Shaping an antibody Fv against 3-isopropylmalate dehydratase

Our target is 3-isopropylmalate dehydratase from Pseudomonadota: MRTPLTTVTGAMAVLPETNVNTDAIIPSAWLRSAKADLARGLFGARRFDDAGRERPDFVLNQGPFRSAKILLTGENFGCGSSREAAVWALARFGIRCVLAPSFADIFYENAFRNGVLAGVVDEATRAALAAAVDRHRDAPVFTVDLPGTAIVGPDGDRHTFMVPPHRAGMLIRGDDEIDLTLRHLDAIERHLAKAKLERDWLHDASTDTRQYP

We start from this antibody Fv: VH: EVQLQESGPSLVKPSQTLSLTCSVTGDSITSRPWSWIRKFPGNKLEYMGYITQAGSAYYHPSLKSRISITRDTSKNQYYLQLNSVTTEDTATYYCARNILDYWGQGTSVTVSS VL: DIVLTQSPATLSVTPGDSVSLSCRASQSVGDSLHWYQQKSHESPRLLIKYATELQSGIPSRFSGSGSGTDFTLSINSVETEDFGMYFCQQLRSRPRTFGGGTKLEIK

In silico complex, binder last:
């Protein structure tokens, strides 16, 4: 079930490494438990030591970034083996948007299917955003405007990101086939499923009340 | 053009609550952080606090128990409330846009019985 | 709290002099330090942002330098309109703090 997404407002955390793979994002140890805590498992090997204590030098353990909504990172984010749980871990932590110069193809598809915006920024924009986070460390709050494909920083500077229009539409509507079917069974009308058979779409959205497919 | 204007009482009695309004034109109060600053007699500036684009407010620790900064996005206004004032709260109060590139004209507030 | 110490507290000069005002931070603020001018009966005005960036509309006789803990505001050939108070301010860490100010006055 996906929550519709039009804007993401929150702290931007910077993880500048390139080639951050799915095992780094969600280590397999967190996937073997029937009681897997995906929010805790996000970057679990980098966030926690062997005794389960926070590693203080990792960005998501620091001040405002503990509640980050946006992750700014390096090229080829989400590489390695296919692991949809990497996206689930991001979402359960509260990250609804990842910005990077590039993404691994399977991670990119999984993000949009699971209500996480994967926005592409060029290197100049990535560097400017990282600098703005550092300059505003006490309140590194940004707004990502999906319909406008814009990122607005705490000093009012405006940047752009790239996202294919059909993928943006999926996030804005919050569509998925199961979600649409359940709403119709719950409210008992089935012929929205007929519309989905015909057009391959979607959305009902909740931001604070809040695809398609 | 961005403009900020403070409004509220110029005289408040000790132990009462000081309430100020900042009216903003030319920009949205959701575009960036917005601040309250005061200047004491003797030219000392204090950054009282600010409200972020997400609506979270952050306060100077010395004021934390008695300050509130809120907003009304439909009116494009944000507010200062300072409880239990004393004569030491006598100051000129400013609203300002982050990174303090636009300031209101300031409003002089005297706390006196 | 990051303490910003400005020196000198008062600087008496003749128009045409060139001056430097100091701001020292108790710990690193990177380049997240800003300079303001406040003349009598006016609101503060942003002069320099991010230690070195001249704000739009500010005369080029103003300049800023430094990073980390030591910062300088320079005024090349002071004009009569420049007399007043000068403050530095950091926004690197909570709480955000101002320096105690430097008064620039006519000799």
């Amino acid at each position: 079930m996906r929550t519709p997404l039009t804007t993401v407002t929150g702290a931007m955390a910077v993880l500048p490494e390139t080639n951050v793979n799915t095992d780094a994002i969600i280590p397999s140890a967190w996937l073997r438990s029937a009681k897997a805590d995906l929010a805790r498992g996000l970057f679990g090997a980098r966030r926690f030591d062997d005794a389960g204590r926070e590693r203080p030098d990792f960005v998501l353990n620091q001040g405002p970034f503990r509640s980050a909504k946006i992750l700014l990172t390096g090229e080829n984010f989400g590489c390695g083996s296919s692991r949809e749980a990497a996206v689930w871990a991001l979402a359960r932590f509260g990250i609804r948007c990842v910005l990077a110069p590039s993404f691994a193809d399977i991670f990119y598809e999984n993000a949009f299917r699971n209500g996480v915006l994967a926005g592409v920024v060029d290197e100049a924009t990535r560097a400017a955003l990282a600098a703005a986070v550092d300059r505003h460390r006490d309140a590194p709050v940004f707004t990502v405007d999906l319909p406008g494909t814009a990122i607005v920083g705490p000093d009012g500077d405006r940047h752009t990101f790239m996202v294919p229009p059909h993928r943006a539409g999926m996030l804005i509507r919050g569509d998925d086939e199961i979600d649409l079917t359940l709403r119709h069974l719950d409210a008992i009308e089935r012929h929205l499923a007929k519309a989905k058979l015909e057009r391959d779409w979607l959305h009902d959205a909740s931001t604070d009340t809040r695809q398609y497919p | 053009e961005v403009q900020l204007q403070e409004s509220g009482p110029s005289l408040v009695k000790p132990s009462q609550t000081l309430s100020l309004t900042c009216s903003v034109t030319g920009d949205s109060i959701t575009s960036r952080p917005w601040s309250w600053i005061r200047k004491f007699p003797g030219n000392k500036l204090e950054y009282m606090g600010y409200i972020t684009q997400a609506g979270s407010a952050y306060y100077h620790p010395s004021l934390k128990s008695r300050i509130s900064i809120t907003r009304d996005t439909s009116k494009n206004q944000y507010y200062l409330q300072l409880n239990s004032v004393t004569t030491e709260d006598t100051a000129t109060y400013y609203c300002a846009r982050n990174i303090l590139d636009y300031w209101g004209q300031g409003t002089s507030v005297t706390v006196s019985s | 709290d990051i303490v910003l110490t400005q020196s000198p507290a008062t600087l008496s000069v003749t128009p045409g002099d060139s001056v430097s005002l100091s701001c020292r931070a108790s710990q690193s603020v990177g380049d997240s330090l800003h300079w303001y001018q406040q003349k009598s009966h006016e609101s503060p005005r942003l002069l320099i942002k991010y230690a070195t960036e001249l704000q739009s509309g500010i005369p080029s006789r103003f300049s800023g330098s430094g990073s980390g803990t030591d910062f300088t505001l320079s005024i090349n050939s002071v004009e009569t309109e420049d007399f007043g108070m000068y403050f530095c301010q950091q926004l690197r860490s909570r709480p955000r703090t101002f320096g105690g100010g430097t008064k620039l006055e006519i000799k």

Residues are numbered sequentially along each chain. Those marked VH or VL are the antibody's, and the rest are the target's. Every structure and every effect on binding here is a computational prediction, not a measurement.

The site runs from helical Asp134, Arg135 and His136 through a loop carrying Asp138 and Ala139 to Val141 on a strand, and takes in another loop at Pro154 and Asp155. VL mostly faces the charged stretch, with VL Asp31 and VL Glu53 pairing with Arg135, and VL Arg94 and VL Arg96 meeting Asp138. VH covers Ala139, Val141 and the Pro154 loop.

We begin with VH Q53Y. This variant's predicted affinity is far lower than that of the starting design. VH Gln53, in CDR-H2, lies against Val141 and hydrogen bonds to its backbone. With tyrosine, the antibody cannot be placed reliably on the target. Perhaps the stiff ring cannot reach the strand's backbone as a flexible amide does.

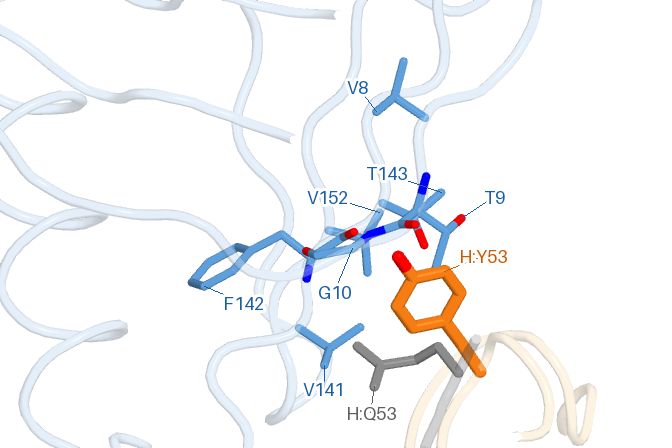
VH Q53Y overlaid on the earlier pose near Thr9, Val141 and Phe142, with the old side chain gray, the new one orange and target residues blue. Dashes in these pictures mark polar contacts in a single prediction; the discussion ignores those that don't recur across predictions.

Trial 2 combines VH T52Y and I99T with VL Y50E and L91N. The modelled association deteriorates sharply. Beforehand, VH Thr52 rests on Val141, VH Ile99 grazes His136 and Asp155, VL Leu91 leans on His136, and VL Tyr50 lies over Arg135 and His136 while hydrogen bonding to His136 and Asp155. Afterwards no dependable arrangement emerges, and we cannot blame any one substitution.

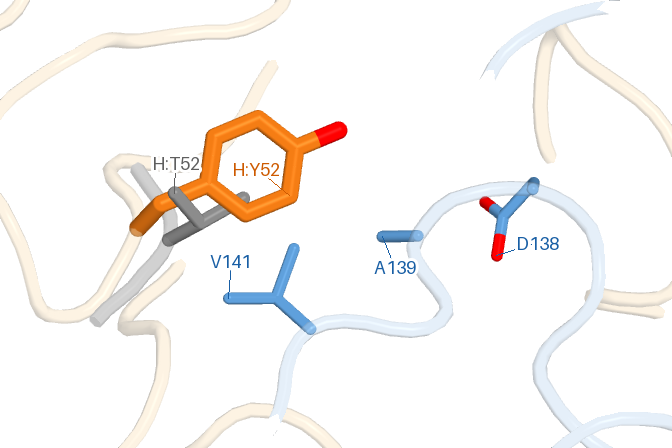
VH T52Y overlaid on the earlier pose, with Asp138, Ala139 and Val141.

With VL R92G applied in trial 3, predicted binding is greatly reduced. VL Arg92, in CDR-L3, forms a salt bridge with Asp134. Glycine offers no charge and may loosen the loop, and the modelled complex becomes uncertain.

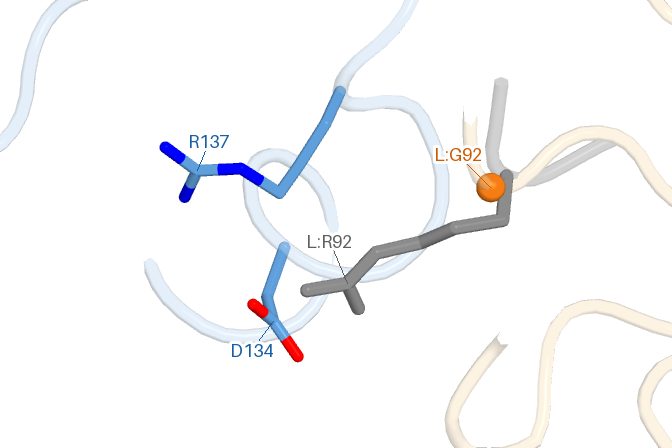
VL R92G with Asp134 and Arg137.

In trial 4, the VL L91S substitution enhances predicted affinity, so we carry it forward. Leucine presses on His136, whereas serine only brushes Arg135 and Asp138. Elsewhere, VH Asn98 gains a hydrogen bond to Asp155, and VH Arg32 comes off Pro154. A smaller, polar residue may let the antibody settle more comfortably against this charged stretch.

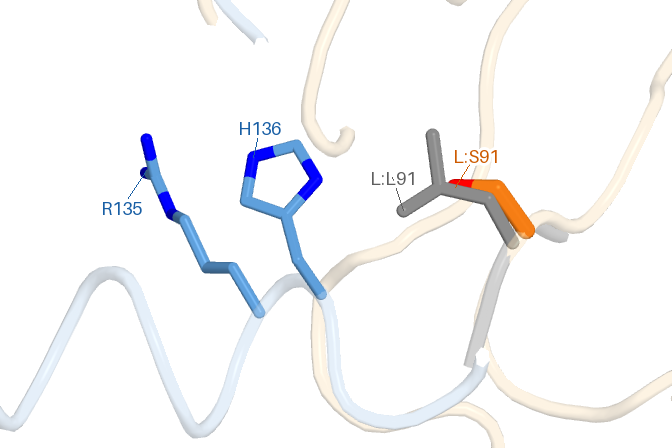
VL L91S with Arg135 and His136.

Trial 5 introduces VL Y50I into the best design so far, and it is predicted to loosen binding severely. The CDR-L2 tyrosine now lies against Arg135 and Asp155, hydrogen bonding to His136 and Asp155. With isoleucine, the placement is unreliable. A branched aliphatic chain lacks both the hydroxyl and the flat face that suits an arginine neighbour.

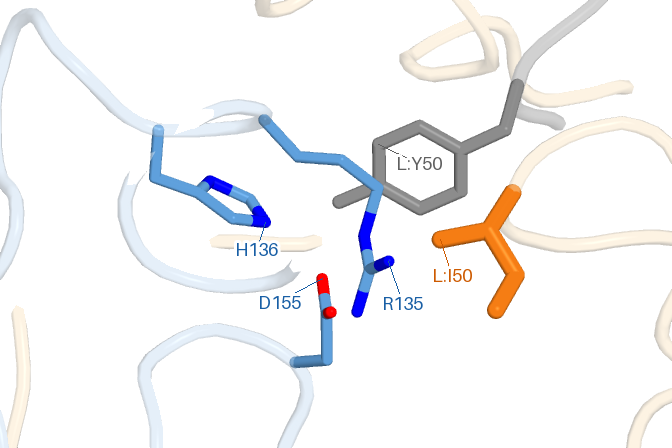
VL Y50I with Arg135, His136 and Asp155.

Trial 6 brings together VH T52H, Q53F and N98S with VL D31N. Computed affinity is far below that of the best design so far. The original residues supply the grip on Val141, the hydrogen bonds from VH Asn98 to Asp155 and the Pro154 backbone, and a salt bridge from VL Asp31 to Arg135. The variant finds no convincing fit, and any of these changes could be responsible.

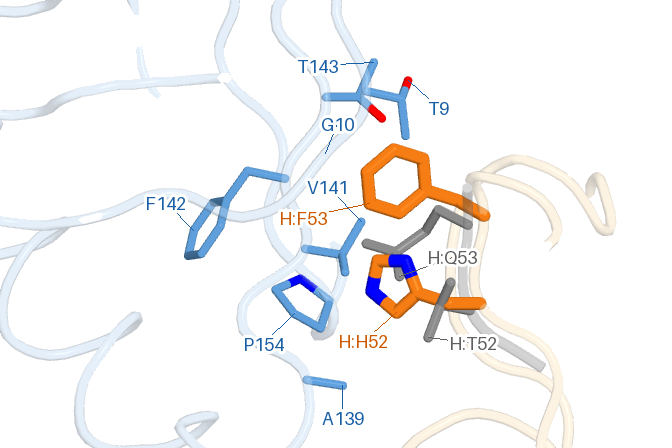
VH Q53F and T52H overlaid on the earlier pose near Ala139, Val141 and Pro154.

With VH S31Y, in trial 7, the predicted association deteriorates badly. VH Ser31, in CDR-H1, only skims Gly153, and with tyrosine the binding arrangement is in doubt. So light a contact does not explain the loss, though the ring may be too bulky here.

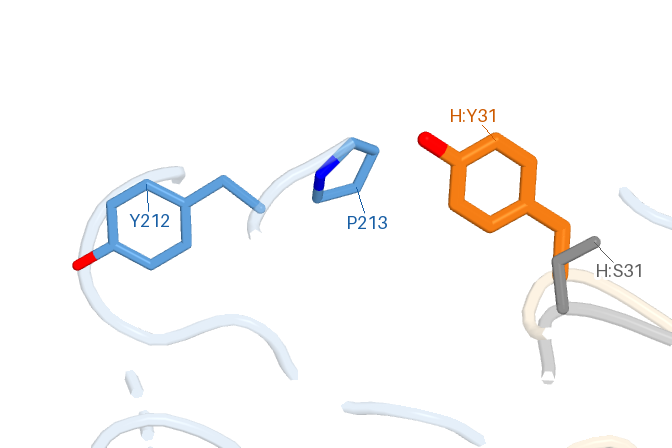
VH S31Y with Tyr212 and Pro213.

With VL S91G applied in trial 8, modelled binding is much reduced. The serine makes only glancing contact with Arg135 and Asp138, yet glycine leaves no trustworthy complex. The cause may lie in a more flexible CDR-L3.

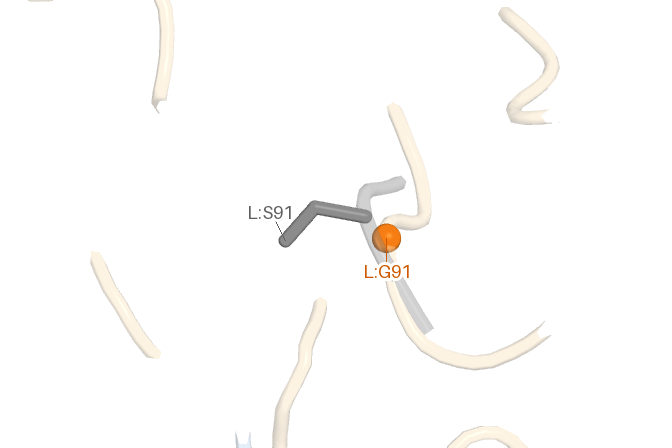
VL S91G, with no target residue close enough to be drawn.

In trial 9, the VH Y50F substitution greatly enhances predicted affinity and joins VL L91S in the best design so far. The CDR-H2 tyrosine hydrogen bonds to both the side chain and backbone of Asp138 and rests on Ala139. Phenylalanine keeps only the Ala139 contact. Why would losing hydrogen bonds help? Burying a hydroxyl means stripping away its water, and these bonds may not repay that cost, though the contacts alone cannot tell us.

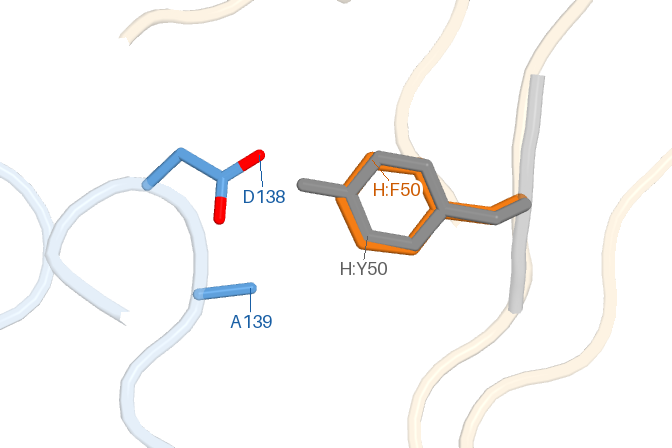
VH Y50F with Asp138 and Ala139.

Trial 10 tries VH R32E, which is predicted to loosen binding drastically. The CDR-H1 arginine lies along Asp155 and Gly156 and hydrogen bonds to the Asp155 backbone. Glutamate puts a negative charge beside that aspartate, and VH Pro33 loses its hold on Pro154. Repulsion is the likely explanation.

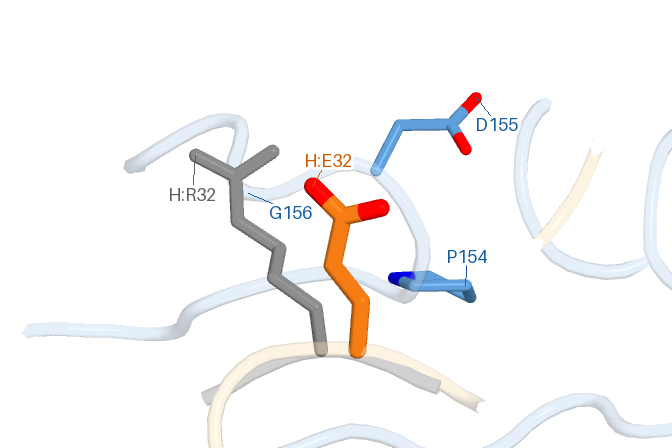
VH R32E with Pro154, Asp155 and Gly156.

Trial 11 is VH P33L. Its predicted affinity is about the same as that of the best design so far, so proline stays. Proline sits against Pro154, while leucine just reaches Ala139. Evidently that proline pairing can be given up at little cost.

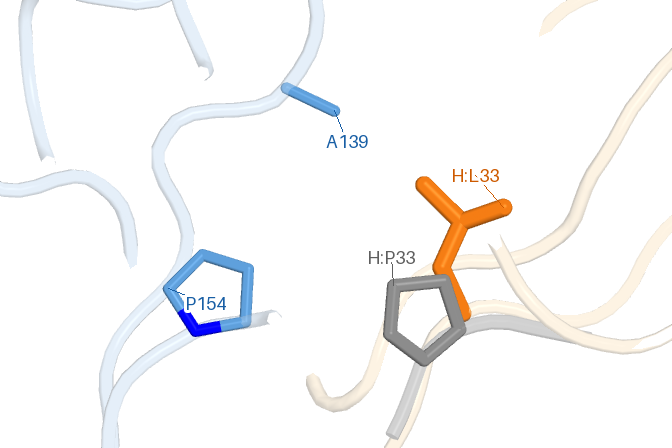
VH P33L with Ala139 and Pro154.

With VL Y50N, in trial 12, the computed association worsens greatly. Asparagine still touches Arg135 but loses the tyrosine's hydrogen bonds to His136 and Asp155. VH Ile99 now meets His136, while VH Asn98 loses its bond to Asp155. Since isoleucine also fares poorly, this position seems to need the breadth of a ring.

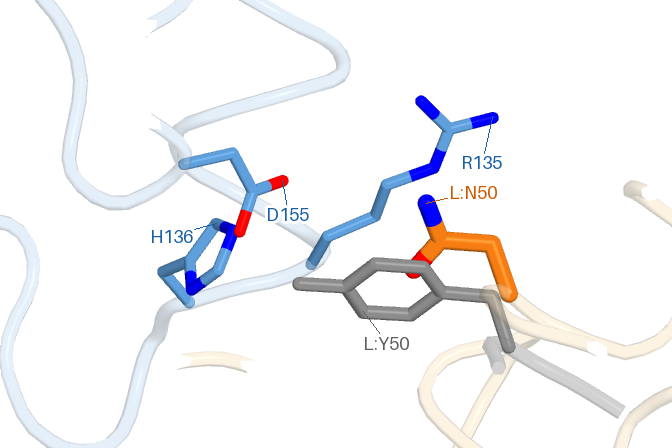
VL Y50N with Arg135, His136 and Asp155.

Trial 13 applies VH F50Y and T52D with VL D31E and S91A, and predicted binding is reduced. The restored VH tyrosine regains its bond to the Asp138 backbone, and VH Asp52 stays against Val141. VL Glu31 fails to keep the Arg135 salt bridge, VL Ala91 only grazes Asp138, and VL Tyr50 picks up contact with His136. The returning hydroxyl and the lost bridge are both plausible costs, but we cannot separate them from the other changes.

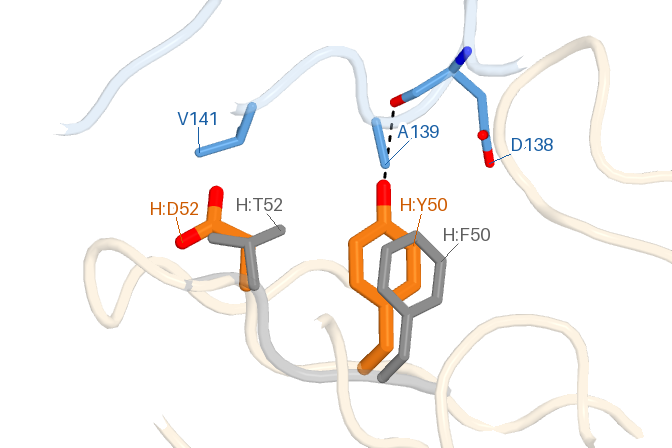
VH F50Y and T52D with Asp138, Ala139 and Val141.

Trial 14 revisits VL S91G, now with VH Phe50 present. The substitution reduces predicted affinity, though less severely than before. Glycine keeps the serine's faint contacts with Arg135 and Asp138, but VH Asn98 loses the bond to Asp155 that appeared along with serine. This suggests that VL position 91 acts indirectly, through how the loops sit.

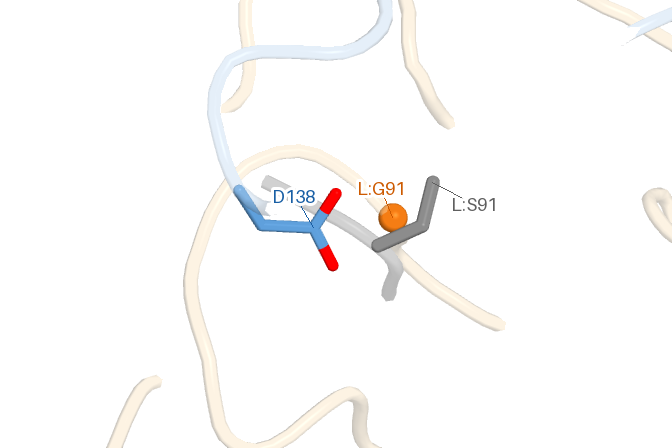
VL S91G with Asp138.

Trial 15 introduces VH S31E, R32H and F50M with VL Y50W. Together they are predicted to tighten binding, and all are kept. VH Glu31 skims Pro154 as well as Gly153. VH His32 lies on Asp155 and Gly156 without the arginine's backbone bond, and VH Met50 touches Ala139 more lightly than phenylalanine does. VL Trp50 covers Arg135 and His136 but gives up the tyrosine's hydrogen bonds, and VL Ser32 loses its bond to the Arg135 backbone. A broad indole plausibly suits arginine and histidine, although no single substitution can take the credit.

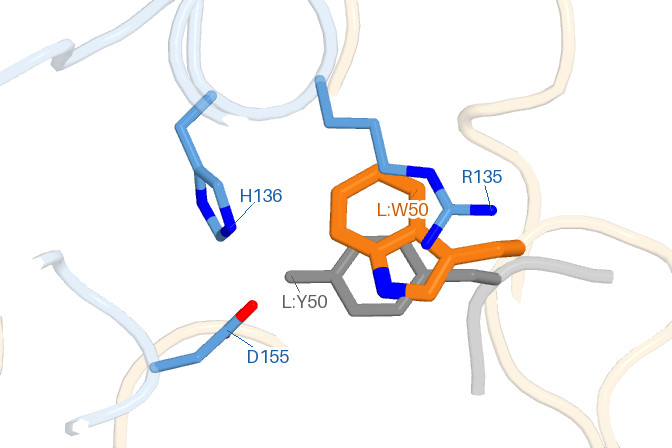
VL Y50W with Arg135, His136 and Asp155.

That variant is the best design overall: VH: EVQLQESGPSLVKPSQTLSLTCSVTGDSITEHPWSWIRKFPGNKLEYMGMITQAGSAYYHPSLKSRISITRDTSKNQYYLQLNSVTTEDTATYYCARNILDYWGQGTSVTVSS VL: DIVLTQSPATLSVTPGDSVSLSCRASQSVGDSLHWYQQKSHESPRLLIKWATELQSGIPSRFSGSGSGTDFTLSINSVETEDFGMYFCQQSRSRPRTFGGGTKLEIK

It differs from the start by VH S31E, R32H and Y50M and VL Y50W and L91S. Its predicted binding is far better, and its interface is modelled with confidence.

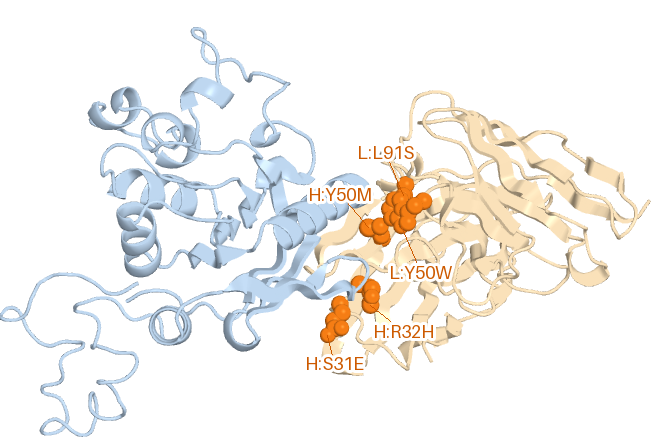
The whole final complex, with the target pale blue, the binder pale orange and side chains that differ from the start as orange spheres.

So what does this target want? Along its charged stretch, the predictions favor complementary partners: VL Arg92 for Asp134, despite nearby Arg137, VL Asp31 and VL Glu53 for Arg135, and VL Arg94 and VL Arg96 at Asp138. Of these, only VL Arg92 is tested alone. They also favor a large aromatic, tyrosine or tryptophan, at VL 50 over Arg135 and His136, and serine at VL 91.

On the VH side, they favor a nonpolar residue at position 50 beside Ala139, with the clearest evidence for phenylalanine. The best design keeps VH Thr52 and VH Gln53 on Val141, and VH Asn98 hydrogen bonded to the Pro154 loop. Arginine or histidine serves at VH 32 against Asp155 and Gly156, and VH 33 tolerates leucine in place of proline.

The predictions argue against a negative charge at VH 32, tyrosine at VH 31 or 53, glycine at VL 91 or 92, and a smaller, nonaromatic residue at VL 50. Throughout, they seem to reward a well-matched shape and charge more than additional hydrogen bonds.